# Side-chain replacements in a minibinder against H/ACA ribonucleoprotein complex subunit 2

The target was H/ACA ribonucleoprotein complex subunit 2 from Pancrustacea.

Target sequence: MTEDTSIIDPNNKKVSYSTRIKYLNEIAKPLATKALTKKIYKLVKKAHKEKTYLRVGLKEVQRRVRRGETGLVIFAGDVSPIDIMSHMPGVCETKNLPYCYVPSREDLGSSMGVKRSAVMVLVRKHENYTDLYDECQSEIKALPYDF

Starting binder sequence: SEAEELIELHEQTQQRIKNEFERFKEANAGDDDAIDEEEEDYLIARRFYNRRFMHLLRKILAQ

A model of the two together, with the target as the first chain:
């Protein structure tokens, strides 16, 4: 394991937001704030419980977005090389989909209750979490874009 | 300067995107359909970041 993966705790110890952002790619923008990141993880957990309302993985999210599915697109900002997914912000803007980065693929994966990492998810709107979804959407759209 | 740093980041970003596409073509030589799909993604990324960096640069220079 590299030093980066030694921070990822197999015993469920959390790594702080301020530690996570040290490993971000320079172009992982817009980045969710600490508070928004927590809301997104909660939203992802809820969406994971609703069959087909969380799309997971680069290829699956890309396919669904290109076919016209809508929702919130969440990227992990610590992917290396980020080049394999760097086109996806452009795809999202072409489709008018809100998107942002969260700091860690491991935490994004953990939000779903699984041990594997996730580099990209599409959260579809569902009646069981409409308020949280709308709140996240509004905050994502308001994020500054300063790179 | 802020503008010089932005120009450098733009050049680095464009080069990384190009390098990833070139690596993909080498790894998938003979799979023309996969290469065509990846080229579409490469062009989307190139155009997106080109527009984004030009926008930010204009904003700096208009100050």
């Amino acid at each position: 394991m590299t030093e980066d993966t030694s921070i990822i705790d197999p015993n469920n110890k959390k790594v702080s937001y301020s530690t996570r952002i040290k490993y971000l790619n320079e172009i992982a923008k817009p980045l969710a704030t600490k508070a928004l990141t927590k809301k997104i993880y909660k939203l992802v957990k809820k969406a994971h419980k609703e069959k087909t309302y969380l799309r997971v993985g680069l290829k699956e999210v890309q396919r669904r977005v290109r076919r016209g599915e809508t929702g919130l697109v969440i990227f992990a900002g610590d992917v290396s090389p980020i080049d394999i997914m760097s086109h996806m912000p452009g795809v999202c803007e072409t489709k008018n989909l809100p998107y942002c980065y969260v700091p860690s693929r491991e935490d994004l994966g953990s939000s779903m209750g699984v041990k594997r990492s996730a580099v990209m998810v599409l959260v579809r709107k569902h009646e069981n979490y409409t308020d949280l979804y709308d709140e996240c959407q509004s905050e994502i759209k308001a994020l500054p874009y300063d790179f | 300067s802020e503008a010089e740093e932005l120009i450098e980041l733009h050049e680095q970003t464009q080069q990384r995107i190009k390098n990833e596409f070139e690596r993909f073509k080498e790894a998938n030589a003979g799979d023309d359909d996969a290469i065509d799909e990846e080229e579409e993604d490469y062009l989307i990324a190139r155009r997106f970041y080109n527009r984004r960096f030009m926008h930010l640069l204009r904003k700096i220079l208009a100050q």

All structures and changes in binding described here were predicted by computation, not measured.

Trial 1. Following Leu6→Ala + Asp41→Tyr in the binder, predicted binding was enhanced over the starting design, which had no reliable placement on the target. Ala6, in helix 1, made no lasting contact. Tyr41, in helix 2, lay against the target's Gln62 and His87 and hydrogen-bonded to its Arg66. An aromatic ring offers much more packing surface than a short carboxylate, so Tyr41 was the likelier contributor, although neither replacement was tested alone. Both were carried forward into the running best.

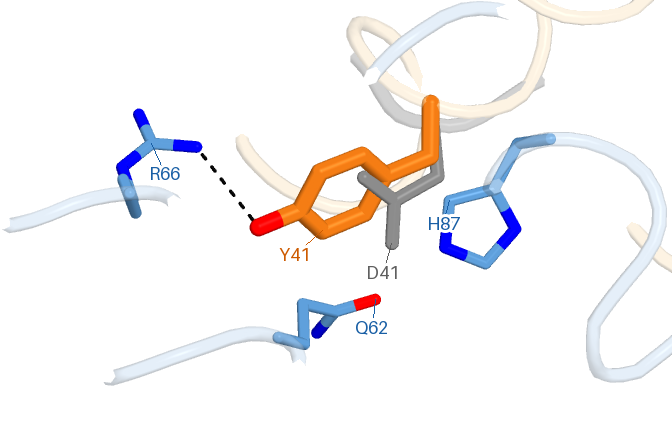
Asp41→Tyr, with the old side chain in gray, the new one in orange, and target residues Gln62, Arg66 and His87 in blue. Each close-up shows one of several predicted models, with close polar atoms joined by dashes; some don't hold up in repeat predictions, and the text doesn't count them.

Trial 2. The Ile44→Lys + Ala45→Ile replacements greatly reduced predicted affinity relative to the running best. In helix 2, Ile44 had covered the target's Gly90 and Val91, and Ala45 had rested against its His87. The variant could not be placed with confidence. A charge on a nonpolar patch and a branched side chain in a methyl group's space were both plausible causes.

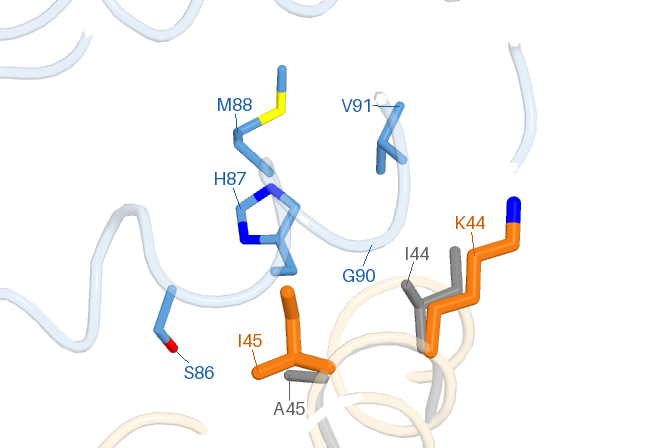
Ile44→Lys + Ala45→Ile, with target residues His87, Gly90 and Val91.

Trial 3. The Arg16→Leu + Glu40→Tyr variant was compared with the running best, and its predicted binding was judged worse. Arg16, in helix 1, had formed a salt bridge with the target's Asp83, and Glu40, in helix 2, another with its Arg66. Neutral side chains could sustain neither ion pair, which may explain why no dependable complex emerged.

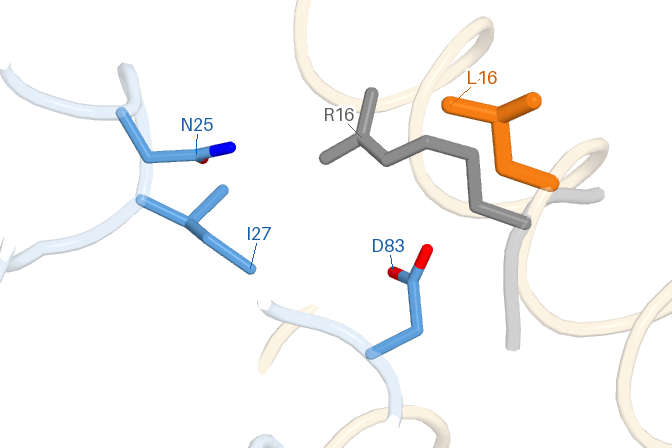
Arg16→Leu, with target residues Asn25, Ile27 and Asp83.

Trial 4. The Glu40→Gln + Tyr41→Gln replacements severely compromised modelled affinity and left the binder's position uncertain. Both original residues had engaged the target's Arg66. Glutamine can still form hydrogen bonds, but it probably made up for neither the charge of Glu40 nor the ring that Tyr41 had laid against the target's Gln62 and His87.

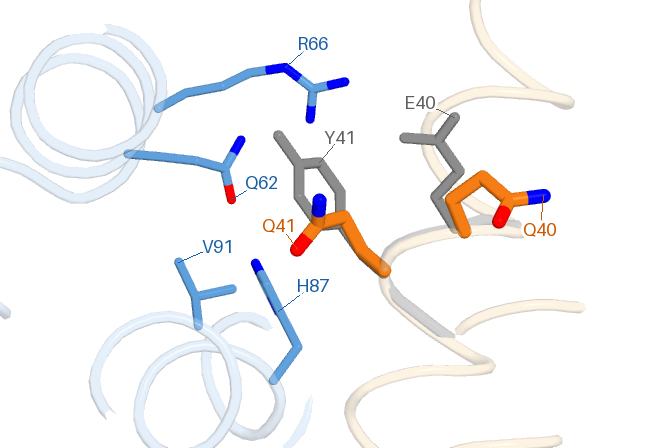
Glu40→Gln + Tyr41→Gln, with target residues Gln62, Arg66 and His87.

Trial 5. For Phe53→Ile + Lys59→Ile, the computed effect on binding was strongly unfavorable. Toward the end of helix 2, Phe53 had touched the target's Phe147, and Lys59 had paired with its Asp146. Removing an aromatic contact and a salt bridge together may have released this target loop, but the variant gave no trustworthy structure to confirm it.

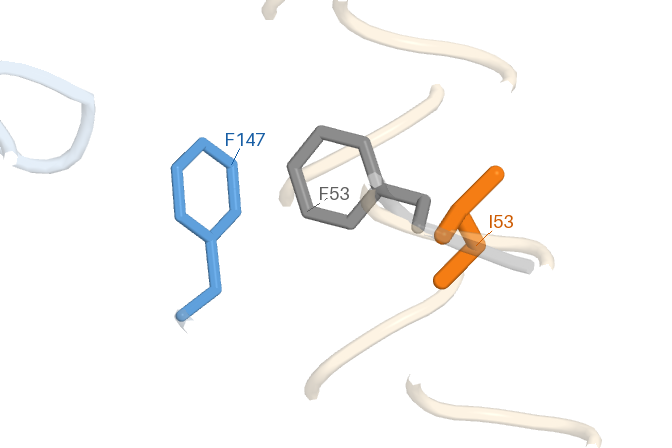
Phe53→Ile, with target residue Phe147.

Trial 6. The complex with the binder bearing Ala27→Glu + Tyr49→Leu was predicted to be far looser than with the running best, and its geometry was unresolved. Ala27, in helix 1, had made no consistent contact. Tyr49, in helix 2, had packed against the target's Ile27, Ser86 and Phe147 and hydrogen-bonded to the backbone of that serine. Blaming the contact residue would have been premature, since a new charge outside the interface can also affect a binder.

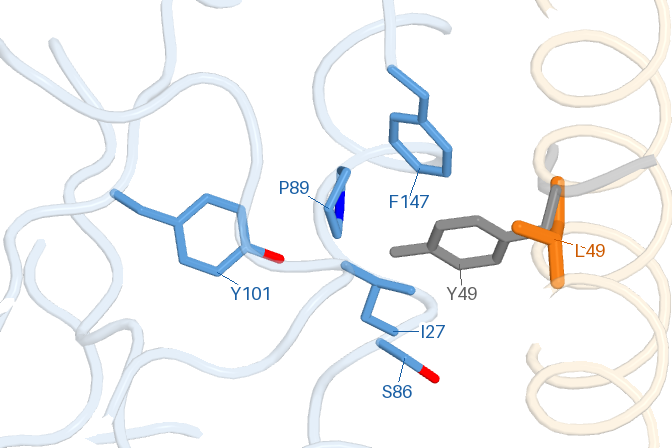
Tyr49→Leu, with target residues Ile27, Ser86 and Phe147.

Trial 7. Following Glu37→Asp + Tyr49→Phe, predicted binding was sharply reduced, with no clear docking arrangement. Glu37, in helix 2, had only grazed the target's Arg66, and aspartate shortened its reach. Phenylalanine kept the ring at binder position 49 but lacked the hydroxyl that had bonded to the target's Ser86. The effects of these two modest chemical changes could not be separated.

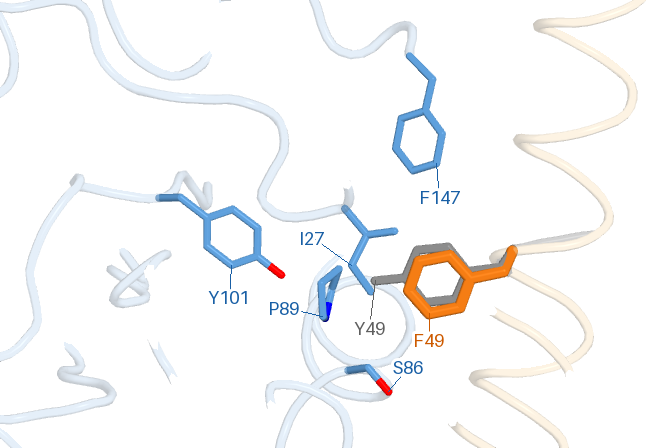
Tyr49→Phe, with target residues Ile27, Ser86 and Phe147.

Trial 8. The Leu9→Met + Ala45→Arg replacements greatly lowered expected affinity. Leu9, in helix 1, had leaned on the target's Glu26, and Ala45 on its His87. Methionine is a fairly mild exchange for leucine, whereas arginine is far larger than alanine. Crowding at binder position 45 was therefore a reasonable guess for the loss of a defined complex, consistent with trial 2.

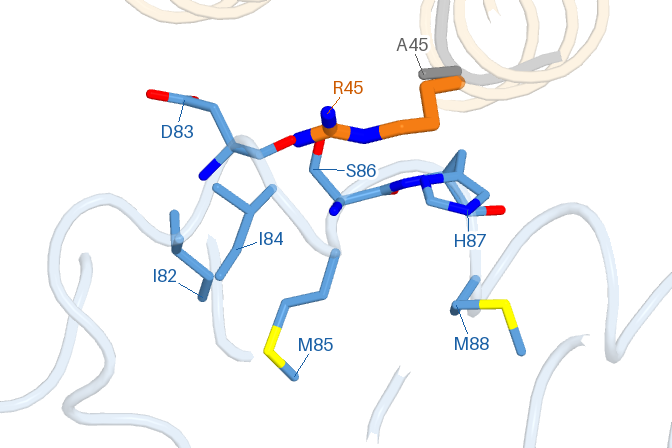
Ala45→Arg, with target residues Ile82 through Met88.

Trial 9. Set against the running best, the Tyr41→Leu + Ala45→Tyr variant was predicted to bind far worse. These binder positions, one helical turn apart, had both contacted the target's His87. The variant, which found no settled orientation, in effect moved the tyrosine along the helix. That probably sacrificed the hydrogen bond to the target's Arg66 while overfilling the alanine's space.

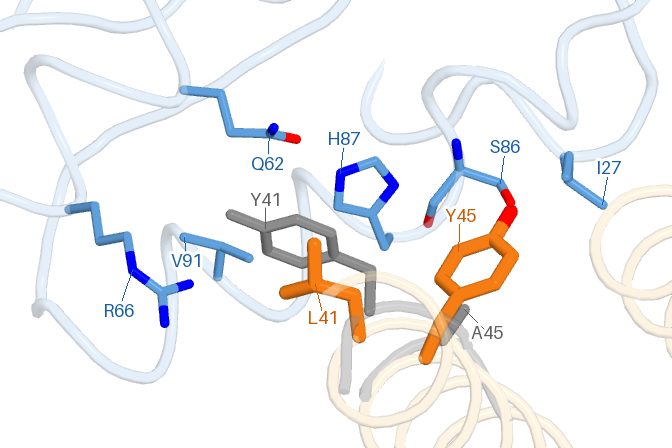
Tyr41→Leu + Ala45→Tyr, with target residues Gln62, Arg66, Ser86 and His87.

Trial 10. The Tyr49→Phe + Arg52→Lys replacements badly compromised predicted affinity, and no reliable interface remained. Arg52, in helix 2, had formed a salt bridge with the target's Glu93, hydrogen-bonded to its Tyr99 and the backbone of its Tyr145, and packed against its Tyr145 and Phe147. Lysine kept the charge but lacked the flat guanidinium group that can serve several partners at once. Tyr49→Phe, shared with trial 7, could also have been responsible.

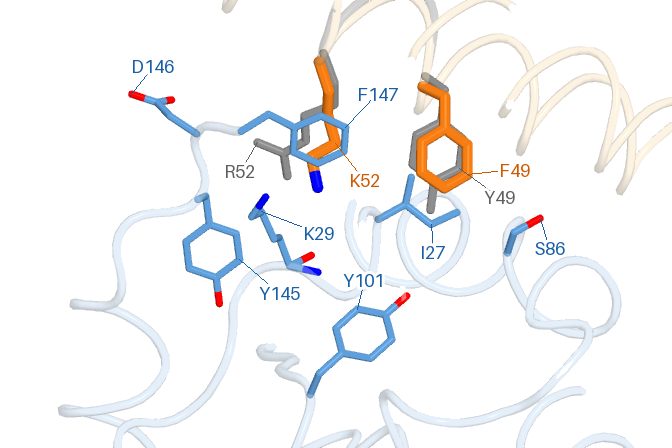
Tyr49→Phe + Arg52→Lys, with target residues Ser86, Tyr145 and Phe147.

Trial 11. For Arg16→Asp + Lys59→Tyr, the modelled effect on binding was highly unfavorable. The binder gave up its salt bridges to the target's Asp83 and Asp146 and could no longer be positioned reliably. Asp16 also put a negative charge where a positive one had faced the target's Asp83, so repulsion may have added to the loss.

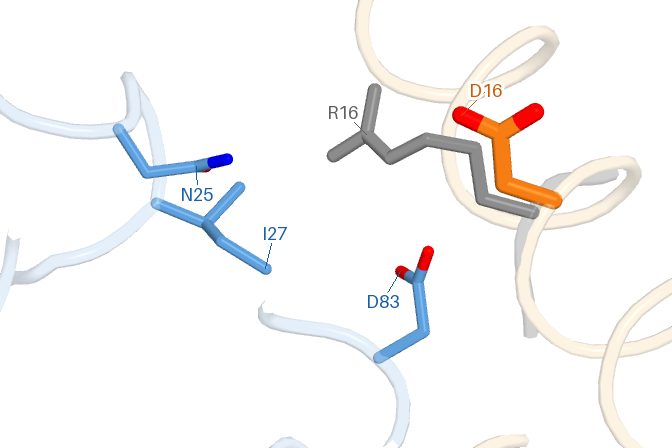
Arg16→Asp, with target residues Asn25, Ile27 and Asp83.

Trial 12. The complex with the binder bearing Leu9→Lys + Lys59→Asn was expected to be much looser than with the running best. Lys9 might in principle have paired with the target's Glu26, which leucine had touched, but no convincing structure supported this. Neutral Asn59, meanwhile, could not keep the salt bridge to the target's Asp146.

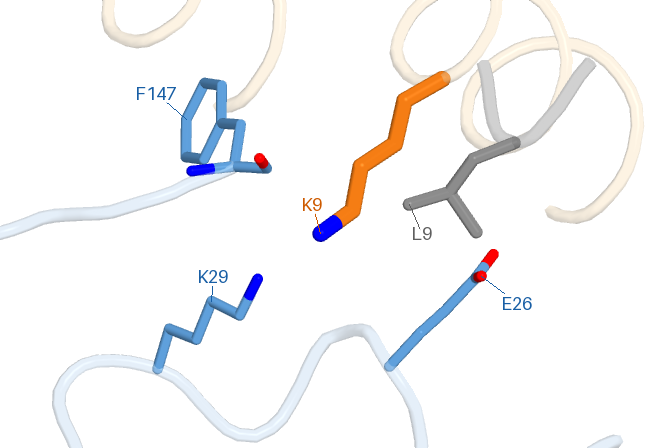
Leu9→Lys, with target residues Glu26, Lys29 and Phe147.

Trial 13. Following Leu9→Asn + Phe48→Val, computed binding fell steeply and the docking became uncertain. Phe48, in helix 2, had spread across Pro89, Gly90 and Glu93 of a target helix. Glycine leaves a shallow surface that a flat ring can cover, and valine was probably too short to do so. Losing the packing of Leu9 against the target's Glu26 may also have mattered.

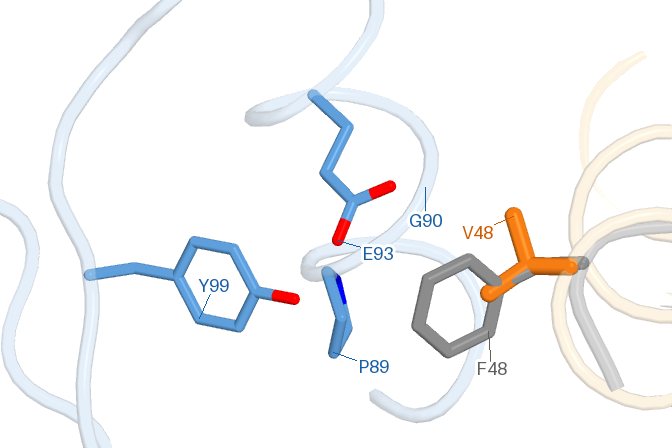
Phe48→Val, with target residues Pro89, Gly90 and Glu93.

Trial 14. The Gln12→Arg + Phe48→Asp replacements greatly reduced predicted affinity, leaving no well-defined complex. Gln12, in helix 1, had had no steady partner on the target. Suspicion thus fell mainly on Asp48, which removed the ring and brought a carboxylate near the target's Glu93, though its effect was not isolated.

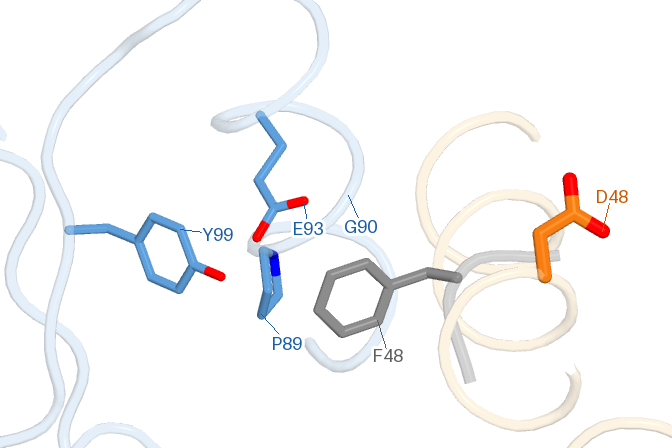
Phe48→Asp, with target residues Pro89, Gly90 and Glu93.

Trial 15. The Glu37→Asp + Leu56→Phe variant was weighed against the running best, and its modelled binding was judged far worse. Leu56, late in helix 2, had touched the target's Phe147, where a rigid ring might have fitted poorly. Asp37 again shortened a side chain near the target's Arg66. With the variant's placement unclear, these few contacts did not explain so large a decline.

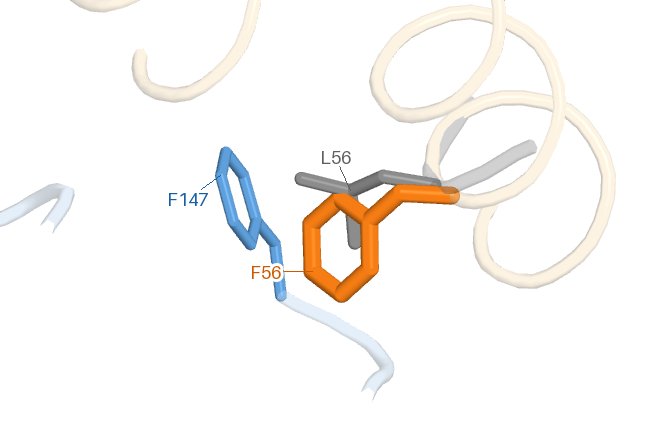
Leu56→Phe, with target residue Phe147.

Trial 16. The Glu20→Arg + Tyr49→Leu replacements strongly boosted predicted affinity, and both were carried forward into the new running best. Arg20, in helix 1, lay against the target's Asp83 and Ile84 as glutamate had. No salt bridge appeared there, but the charge reversal plausibly relieved repulsion from that aspartate. Leu49 retained only the packing against the target's Ser86. Elsewhere, the binder's Ile17, Ile44 and Phe48 gained contacts with the target's Asp83, His87 and Ile27, respectively, while the binder's Leu9, Leu56 and Lys59 lost theirs with the target's Glu26, Phe147 and Asp146. Because Tyr49→Leu had also been part of the unfavorable trial 6, the gain seemed to depend on Arg20, alone or together with the smaller residue at position 49.

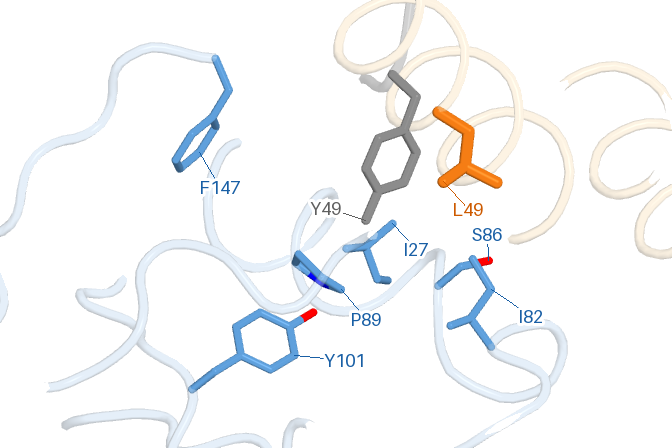
Tyr49→Leu, with target residues Ile27, Ile82, Ser86 and Phe147.

Trial 17. For Glu37→Asp + Tyr41→Phe, the predicted effect on binding was strongly unfavorable relative to the new running best. Glu37 had by now both packed against the target's Arg66 and formed a salt bridge with it, whereas Asp37 kept only the bridge. Phe41 preserved the contacts with the target's Gln62, His87 and Val91, but touched its Arg66 without a hydrogen bond. Both replacements thus altered the hold on one arginine, suggesting that reach, the hydroxyl or both mattered there.

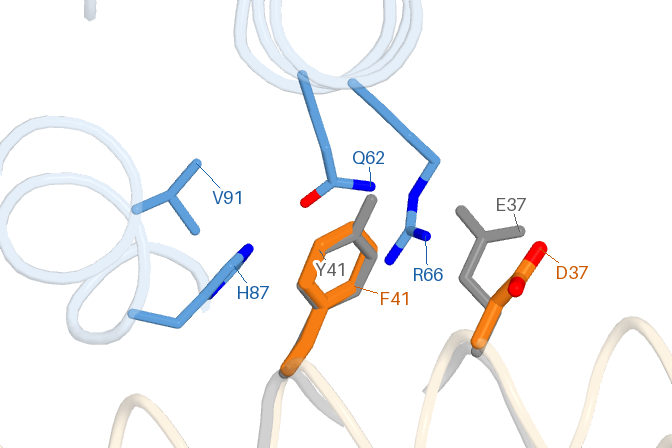
Glu37→Asp + Tyr41→Phe, with target residues Gln62, Arg66, His87 and Val91.

Trial 18. The complex with the binder bearing Arg16→Val + Arg52→Asp was predicted to be far looser than with the running best and had no dependable structure. Valine could not maintain the salt bridge to the target's Asp83. In the running best, Arg52 hydrogen-bonded to the target's Tyr99 and the backbone of its Ile27 and Lys29, and rested on its Phe147. Aspartate, short and unable to donate such bonds, presumably broke that network.

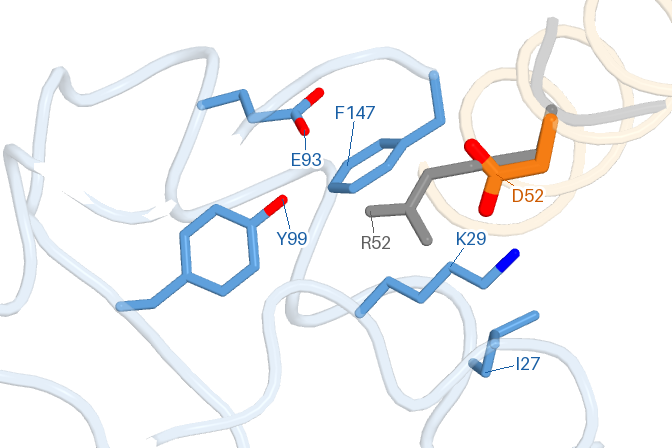
Arg52→Asp, with target residues Ile27, Lys29, Tyr99 and Phe147.

Trial 19. Following Glu40→Tyr + Ala45→Glu, predicted binding was greatly reduced, and the binder had no clear seat on the target. Tyr40 removed a charged partner of the target's Arg66, while Glu45 added bulk and charge beside its His87. Every larger residue tried at binder position 45 had fared poorly, which suggested limited room, though each had come with a second replacement.

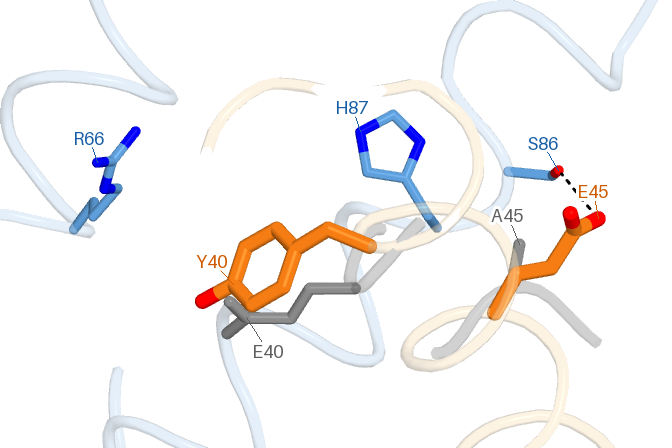
Glu40→Tyr + Ala45→Glu, with target residues Arg66, Ser86 and His87.

The best design overall came from trial 16 and carried Leu6→Ala + Glu20→Arg + Asp41→Tyr + Tyr49→Leu. It was predicted to bind far better than the starting design, through a confidently modelled interface.

Final binder sequence: SEAEEAIELHEQTQQRIKNRFERFKEANAGDDDAIDEEEEYYLIARRFLNRRFMHLLRKILAQ

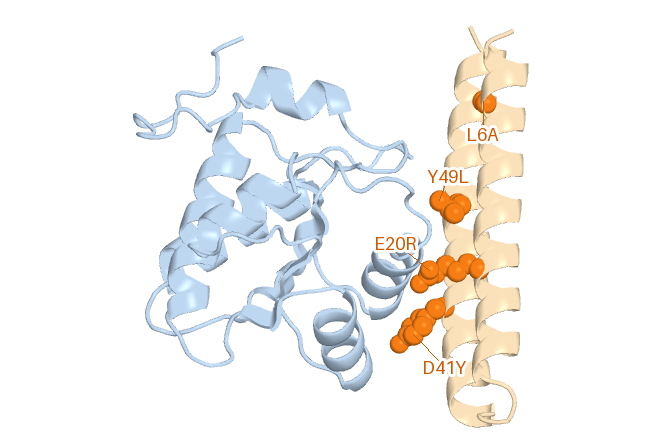
The whole final complex, with the target in pale blue, the binder in pale orange, and side chains that differ from the start as orange spheres.

The predictions favored a binder with a closely packed center on helix 2. Tyrosine at position 41 supplied a ring for the target's Gln62, His87 and Val91 and a hydroxyl for its Arg66. Nonpolar Ile44, small Ala45 and aromatic Phe48 covered the target's helical surface from His87 to Glu93. Leucine at position 49 touched the target's Ser86, but was favored only in the company of Arg20.

Around that center, the predictions favored complementary charges. The binder's Arg16 and Arg20, together with Ile17, faced the target's Asp83, while its Glu37 and Glu40 paired with the target's Arg66. Farther along helix 2, Arg51 paired with the target's Glu93, Arg52 bonded to its Tyr99 and a loop backbone, and His55 met its Asp146 and Phe147. Binder positions 17, 51 and 55 were never varied.

Since replacements always came in pairs, lessons about single positions remained inferences. Within that limit, the predictions argued against enlarging the binder's Ala45, putting a charge at position 44, removing the ring at 41 or 48, shortening Glu37, neutralizing Glu40, or giving up arginine at 16 or 52.